# Side-chain swaps in a nanobody against a DUF4440 protein

The target, a DUF4440 domain-containing protein from Pseudomonadota: MTEKKIAEGPHLAEILALETKVWEALVAGDPEADGRLLSEDFLGVYPSGFSDKAGHCGQLKDGPVMAQYRLSDAQLRIITERAALLSYRARYCPAGSGHWQVMLISSLWEESTAGWINTFSQDTPETGA

The starting binder, a nanobody: EVQLVESGGGLVQAGGSLRLSCAASGFTFSSYDMDWYRQAPGKQRVVVASIFDYGSASYSNSVKGRFTISRDNAKNTVYLQMNSLKPEDTAVYYCAALDERPEDLGPDYWGQGTQVTVSS

Predicted complex (target, then binder):
Amino acid sequence: MTEKKIAEGPHLAEILALETKVWEALVAGDPEADGRLLSEDFLGVYPSGFSDKAGHCGQLKDGPVMAQYRLSDAQLRIITERAALLSYRARYCPAGSGHWQVMLISSLWEESTAGWINTFSQDTPETGA
Amino acid sequence: EVQLVESGGGLVQAGGSLRLSCAASGFTFSSYDMDWYRQAPGKQRVVVASIFDYGSASYSNSVKGRFTISRDNAKNTVYLQMNSLKPEDTAVYYCAALDERPEDLGPDYWGQGTQVTVSS
């Protein structure tokens, strides 16, 4: 039981800070900042379909896609010494929407020689209607 | 009783700086996200900066690069360093605290506000 408990600490906060930088890029509408955090083989699994690094950055071609966000309930699973899976709830307001939405998100972060990089992300819309 | 008490507002010339403080009491400060909102005359109250309980920050595009939010969990205090101030930054600034409530209910707690006036 204790071996499987995800402890809060610098590793969780560090990966959350990296995930937050992706959200900040979406708020800023900054495709270069976004792309620096994604691997060349990035796979996005979204309600709208599969996407890649070019698709994720390309959504920003006409500016910001998010107005505001809150991340909560974060959990970190250590997969290997160099790979961690972050899962969390995202409450967010798309740019121009005025309405808040909720997703459960899992993001795989892998350590390269240049630092941690996001190689996979999956969004699950939170049902509750 | 929860209290959020802002201080540090005032009159400043364009290009100047101010540092706002918000002293919190009556709740577990370290487990809350903390926001600064502002309300310009005749406008809606809007968020300008957030600092999450894990330490990362988010900024509106209108203040990014000029404002810095920070927190000191040992002192139960959140700060807003405001640099390169512009007349459009003139507003009442509010400190707010959020737990995991739905965003359609807004922040759990609000301060009384502090006036910032930026003259040209």
């Amino acid at each position: 039981m204790t071996e499987k408990k995800i402890a809060e600490g610098p590793h969780l906060a560090e990966i959350l800070a990296l995930e937050t930088k992706v959200w900040e890029a979406l708020v800023a509408g900054d495709p270069e900042a976004d792309g620096r955090l994604l691997s060349e083989d990035f796979l996005g699994v979204y309600p709208s379909g599969f996407s890649d690094k070019a698709g994720h950055c390309g959504q920003l071609k006409d500016g910001p896609v998010m107005a505001q966000y809150r991340l909560s309930d974060a959990q970190l699973r250590i997969i290997t010494e160099r790979a961690a899976l972050l899962s969390y709830r995202a409450r967010y307001c798309p740019a121009g929407s005025g309405h808040w939405q909720v997703m459960l998100i899992s993001s795989l972060w892998e350590e390269s020689t240049a630092g941690w990089i996001n190689t996979f992300s999956q969004d699950t819309p939170e049902t509750g209607a | 009783e929860v209290q959020l008490v802002e201080s540090g507002g005032g009159l400043v010339q364009a290009g100047g700086s101010l540092r706002l403080s918000c002293a919190a009491s009556g709740f577990t400060f370290s487990s809350y996200d903390m926001d600064w909102y502002r309300q310009a005359p005749g406008k809606q109250r809007v968020v300008v900066a957030s600092i999450f309980d894990y330490g990362s920050a988010s900024y509106s595009n209108s203040v990014k690069g000029r404002f810095t939010i920070s927190r000191d969990n040992a002192k139960n205090t959140v700060y807003l360093q405001m640099n390169s101030l512009k007349p459009e930054d003139t507003a009442v600034y509010y400190c707010a605290a959020l737990d995991e409530r739905p965003e359609d209910l807004g922040p759990d707690y609000w301060g009384q506000g502090t006036q910032v006036t930026v003259s040209s």

The target site combines a helix bearing Leu16, Thr20, Glu24 and Val27 with strands bearing Gln68, Tyr69, Arg70 and Arg91 and loops bearing Asp73 and Trp100. Numbering is sequential along each chain and follows no antibody scheme. All structures and outcomes here are computed predictions, with nothing measured in a lab. Each round alters the parent sequence, meaning the best design so far.

## S58N

Binder Ser58, in CDR2, hydrogen-bonds to target Glu24 and rests against Tyr69. Can asparagine take its place?

The swap is computed to be strongly unfavorable and is dropped. No reliable pose emerges, but the longer amide may not fit where the small hydroxyl does.

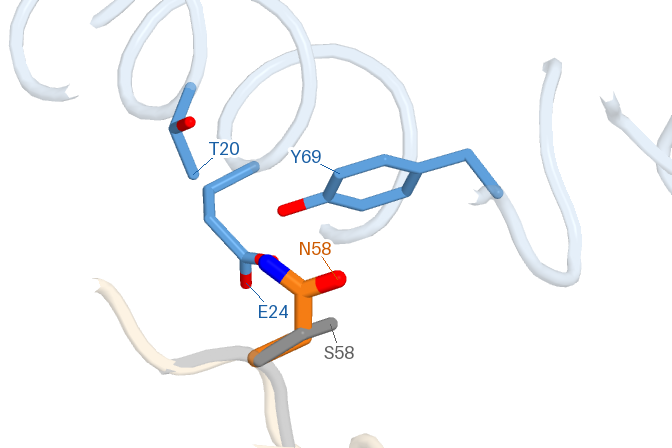
S58N laid onto the parent's pose, with the old side chain gray, the new one orange, and target Thr20, Glu24 and Tyr69 blue. In every panel, a dashed line is a polar contact in that particular model; some don't hold up in repeat predictions, and the text doesn't count them.

## L98A

Binder Leu98, in CDR3, lies against target Arg70. What happens when it shrinks to alanine?

This swap is computed to be strongly favorable and enters the parent sequence. Ala98 still touches Arg70, and binder Tyr37 gains a hydrogen bond to target Gln68. Less bulk probably lets the surfaces settle together.

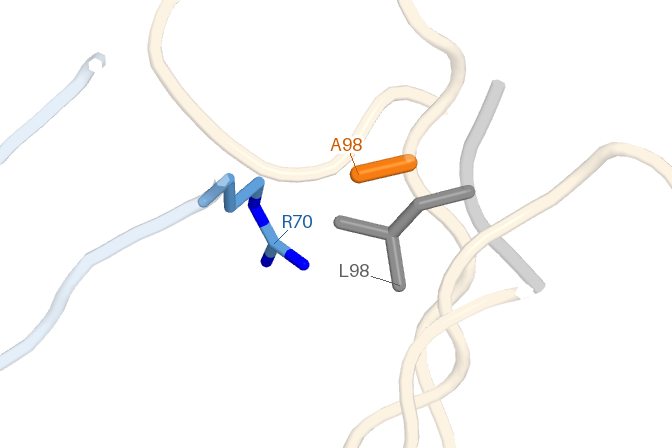
L98A beside target Arg70.

## D33Q and D53Y

Binder Asp33, in CDR1, forms a salt bridge with target Arg70, while Asp53, in CDR2, has no stable partner. How do glutamine and tyrosine fare there?

The pair is computed to be strongly unfavorable, so the parent sequence stands. The variant cannot be placed with confidence. Losing the charge that pairs with Arg70 is a plausible cause, though this round cannot separate the swaps.

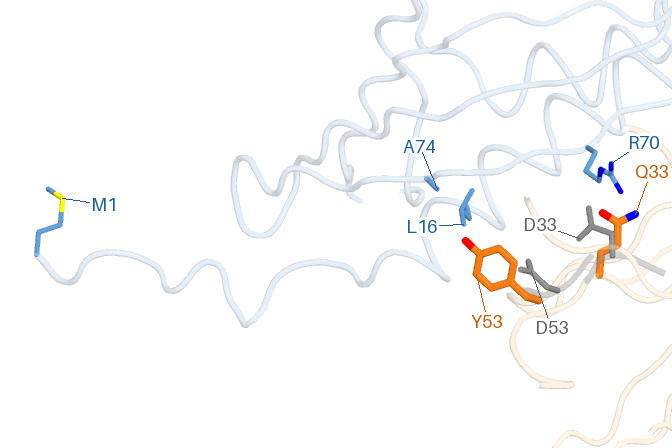
D33Q and D53Y with target Met1, Leu16, Arg70 and Ala74.

## D53Y and P102S

Binder Asp53 makes no lasting contact, and Pro102, in CDR3, leans on target Arg89. What if they become tyrosine and serine?

Together they are computed to be favorable, and both are kept. Tyr53 grazes target Leu16, Leu71 and Ala74, and the Ser102 backbone hydrogen-bonds to target Arg91. Binder Glu100 gains a bond to the target's Asp73 backbone, while binder Lys64 loses its salt bridge with Glu24. Covering a nonpolar patch or freeing the loop from proline could each contribute.

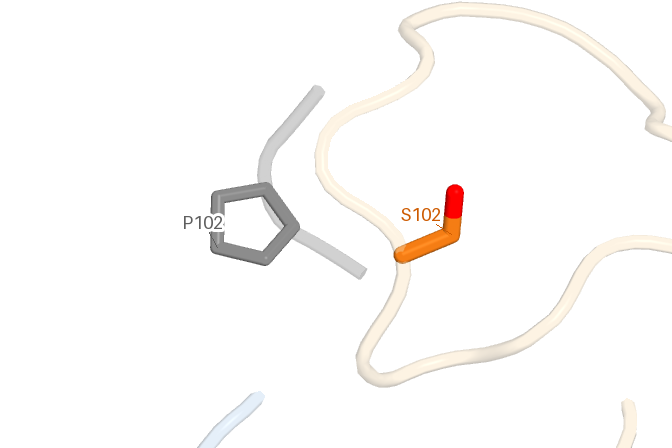
P102S, with the old binder laid onto the new pose.

## L105T

Binder Leu105, in CDR3, sits against target Arg91 and Trp100. Does a smaller, polar threonine make a difference?

The swap is computed to be neutral, and leucine stays. Thr105 touches only Trp100, suggesting that leucine's contact with Arg91 adds little overall.

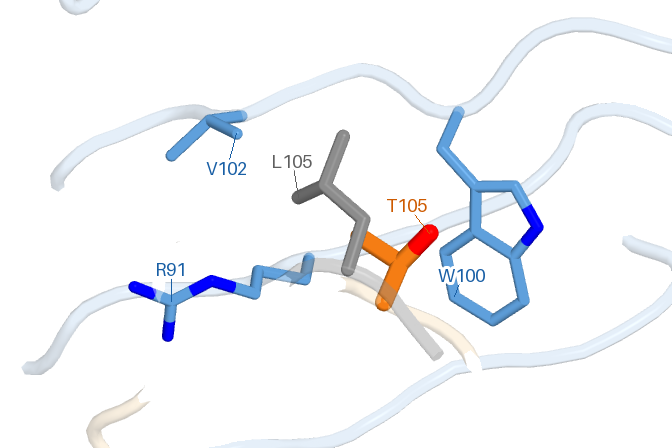
L105T near target Arg91, Trp100 and Val102.

## A98D

Binder Ala98 touches the positively charged target Arg70. How does aspartate do here?

It is computed to be unfavorable and is set aside, even though Asp98 forms salt bridges with target Arg70 and Arg91. Stripping water from a carboxylate in a tight space may cost more than those pairings return.

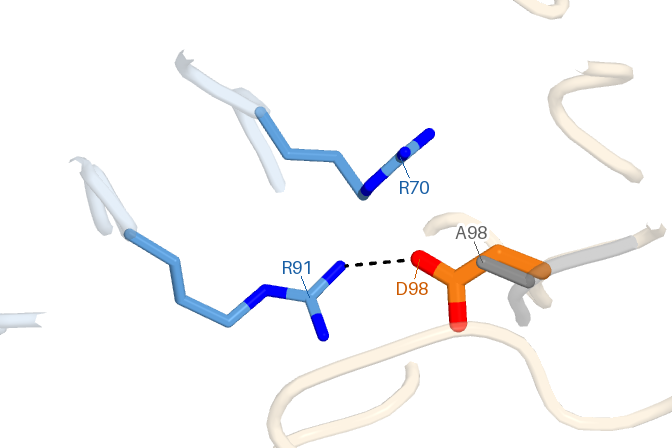
A98D with target Arg70 and Arg91.

## S56A

Binder Ser56, in CDR2, rests on target Thr20. Does its hydroxyl matter?

Removing it is computed to make essentially no difference, so serine remains. Ala56 keeps the same contact, which apparently needs no polar group.

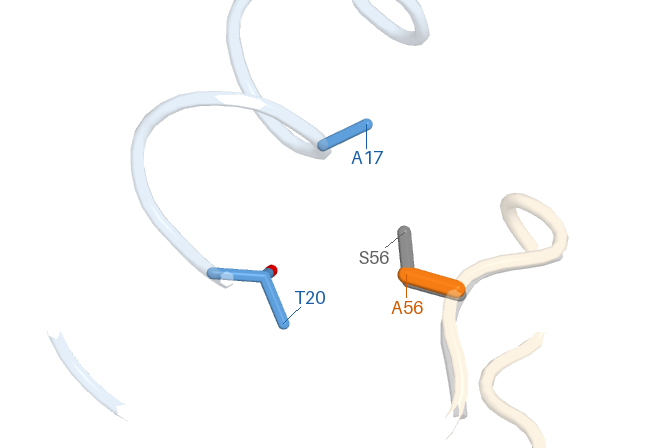
S56A near target Ala17 and Thr20.

## F52W

Binder Phe52, in CDR2, nestles against target Thr20 and Tyr69. What does a larger ring do?

Tryptophan is computed to be strongly unfavorable and is discarded. Trp52 contacts target Tyr69 and Arg70 but leaves Thr20, probably because its double ring fits poorly between helix and strand.

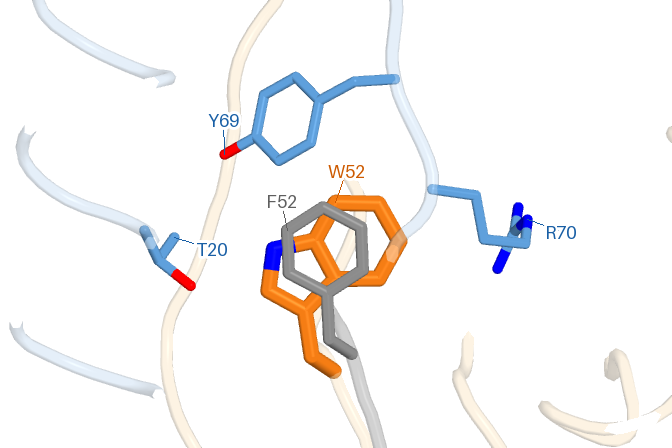
F52W among target Thr20, Tyr69 and Arg70.

## L105G

Binder Leu105 still lies against target Arg91 and Trp100. What follows from removing its side chain?

The swap is computed to be favorable and joins the parent sequence. The Gly105 backbone hydrogen-bonds to target Arg70, and the backbones of binder Glu100 and Glu103 bond to Arg91. Binder Arg101 now pairs with target Asp73, while Glu100 loses both its hydrogen bond and its like-charge encounter there. Glycine seems to let CDR3 rearrange.

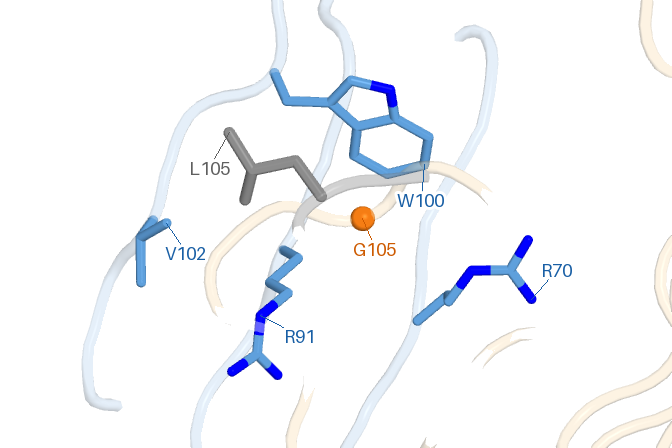
L105G with target Arg70, Arg91, Trp100 and Val102.

## G105Y

Binder Gly105 meets target Arg70 through its backbone. How does tyrosine compare?

It is computed to be unfavorable, and glycine stays. Tyr105 contacts target Arg91, Trp100 and Val102, but binder Glu103 loses its bond to Arg91 and Glu100 returns beside the like-charged target Asp73. The added packing apparently fails to repay the disturbance to the loop.

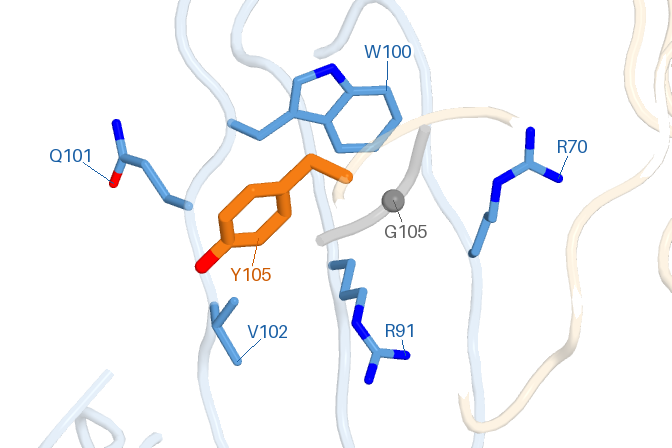
G105Y with target Arg70, Arg91, Trp100, Gln101 and Val102.

## D33G

Binder Asp33 lies along target Arg70 and pairs with its charge. Can glycine serve here?

The swap is computed to be strongly unfavorable and is dropped. Gly33 holds no stable contact, and hydrogen bonds from binder Asn61 to target Val27 and binder Glu103 to target Arg91 disappear. Asp33 likely anchors the wider interface, which also fits the D33Q round.

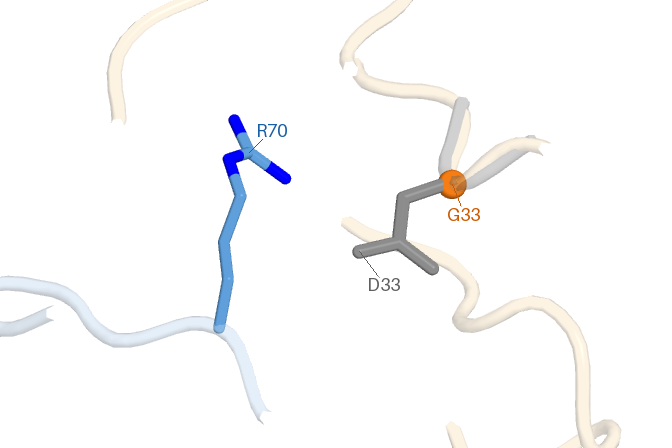
D33G beside target Arg70.

## E103K

The backbone of binder Glu103, in CDR3, hydrogen-bonds to target Arg91. What does reversing its charge do?

Lysine is computed to be unfavorable and is not kept. Lys103 only brushes Arg91, and binder Arg101 loses its salt bridge with target Asp73. Repulsion from Arg91 may displace the loop.

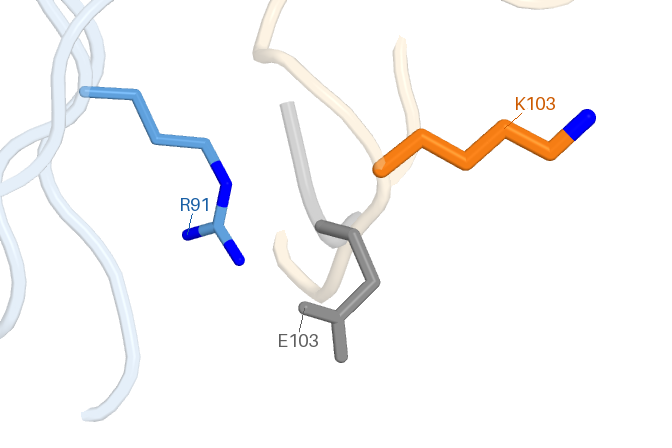
E103K beside target Arg91.

## Y54L and S102Y

Binder Tyr54, in CDR2, touches target Leu16 and hydrogen-bonds to Thr20, while the binder's Ser102 backbone bonds to target Arg91. What if they become leucine and tyrosine?

The combination is computed to be strongly unfavorable, leaving the parent sequence unchanged. There is no trustworthy pose to inspect. Leucine lacks the hydroxyl for Thr20 and tyrosine might crowd CDR3, so either or both could be responsible.

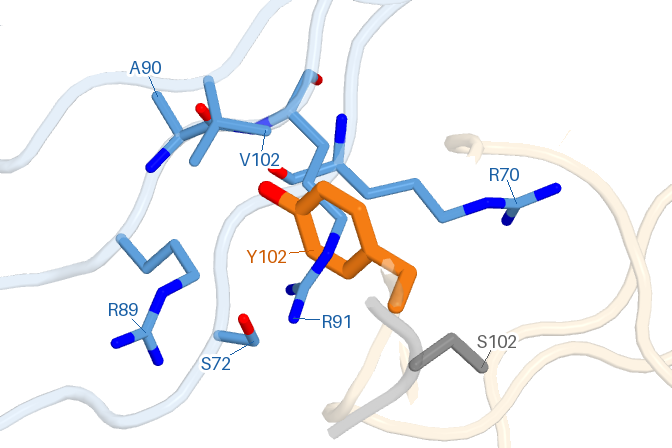
S102Y laid onto the parent's pose, with target Arg70, Ser72, Arg89, Ala90, Arg91 and Val102.

## P107E

Binder Pro107, in CDR3, only skims target Arg70. How does glutamate fare?

It is computed to be strongly unfavorable, so proline remains. Glu107 forms a salt bridge with Arg70, but target Asp73 loses binder Arg101 and again has the acidic Glu100 nearby. Proline's rigidity may help hold the loop's shape.

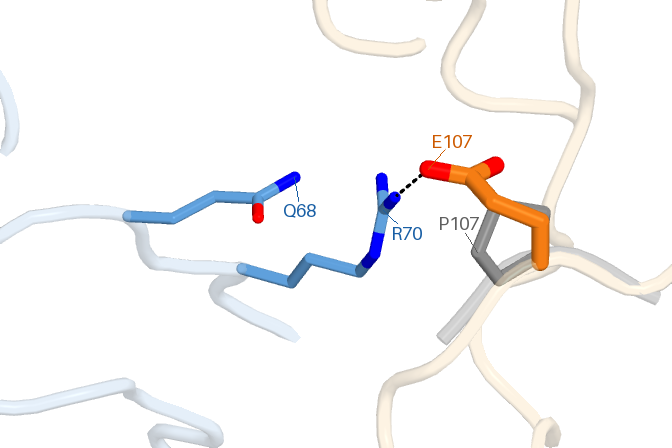
P107E near target Gln68 and Arg70.

## G105V

Binder Gly105 has its backbone bond to target Arg70. What about a compact, branched valine?

This swap is computed to be unfavorable and is set aside. Val105 touches target Arg91 and Trp100, but binder Glu100 loses its backbone bonds to target Ser72 and Arg91, and binder Arg101 parts from Asp73. Even a modest side chain seems to obstruct the arrangement glycine allows.

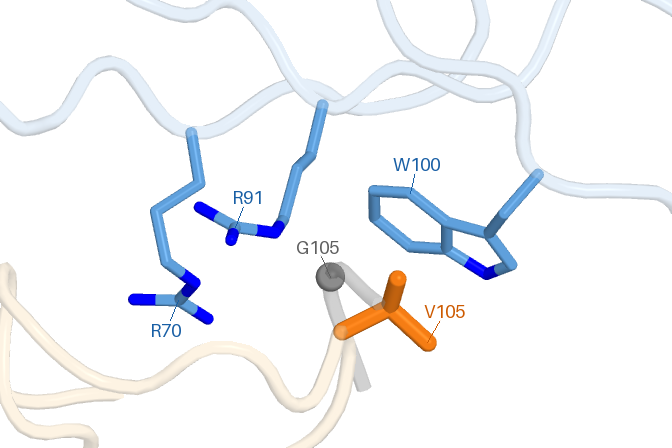
G105V with target Arg70, Arg91 and Trp100.

## D104G and G105L

Binder Asp104 lightly contacts target Arg91 and Trp100, and Gly105 bonds to target Arg70. Can glycine move one place earlier, with leucine back at 105?

The pair is computed to be unfavorable and is dropped. The Gly104 backbone bonds to Arg91, and Leu105 regains its old contacts. However, binder Glu100 and Glu103 lose their bonds to Arg91, and Arg101 loses its salt bridge. Glycine's benefit appears specific to 105, although D104G is not tested alone.

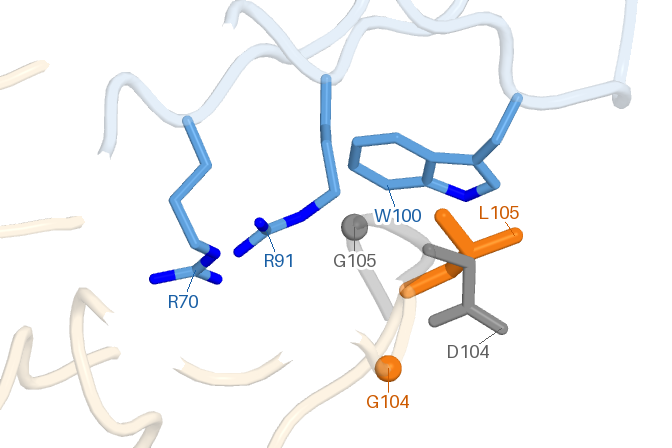
D104G and G105L with target Arg70, Arg91 and Trp100.

## Y53T

Binder Tyr53 grazes target Leu16, Leu71, Ser72 and Ala74. What changes with threonine?

The swap is computed to be strongly unfavorable, and tyrosine stays. Thr53 makes no lasting contact, and binder Glu100 again approaches target Asp73. The ring may shield this patch, but such light contacts hardly explain so large an effect.

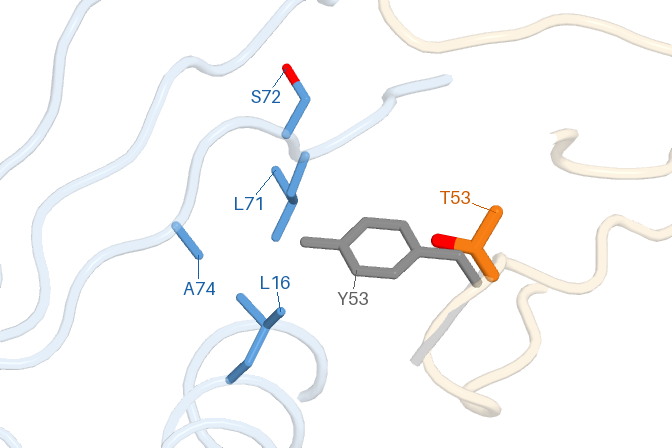
Y53T with target Leu16, Leu71, Ser72 and Ala74.

## The resulting design

The best design carries L98A, D53Y, P102S and L105G, and is computed to be far more favorable than the start, with a confidently predicted interface.

Its sequence: EVQLVESGGGLVQAGGSLRLSCAASGFTFSSYDMDWYRQAPGKQRVVVASIFYYGSASYSNSVKGRFTISRDNAKNTVYLQMNSLKPEDTAVYYCAAADERSEDGGPDYWGQGTQVTVSS

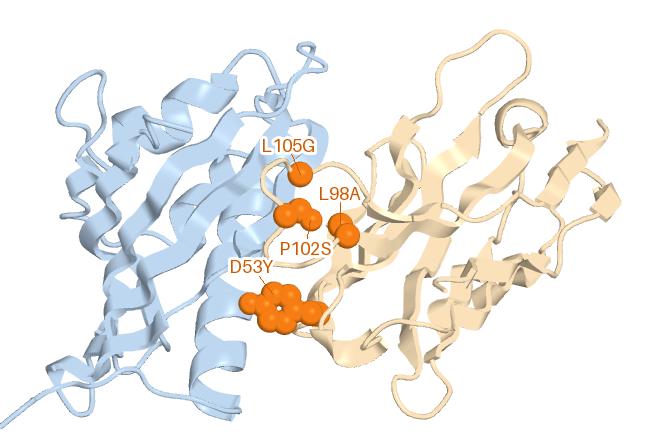
The final complex, with the target pale blue, the binder pale orange and side chains that differ from the start as orange spheres.

## What this target wants from a binder

The predictions favor surrounding target Arg70 with acidic binder residues at 33 and 35, phenylalanine at 52 and a small, uncharged alanine at 98. Toward the target helix, they favor serine at 58 for Glu24 and tyrosine at 53 near Leu16, while 56 accepts serine or alanine. Binder Tyr54 reaches target Leu16 and Thr20, framework Tyr37 and Val47 meet target Gln68, and framework Asn61 bonds to target Val27, though these, like Asp35, are never varied alone.

In CDR3, the favored design offers backbone hydrogen bonds to target Arg70, Ser72 and Arg91 and pairs binder Arg101 with target Asp73. It has serine at 102, glutamate at 103, glycine at 105 and proline at 107.

The predictions argue against extra bulk at 52, 58 or 98, side chains at 105, a positive charge at 103, and losing the acid at 33 or the ring at 53. They also disfavor acids at 98 and 107, despite the new salt bridges these form with the target's arginines.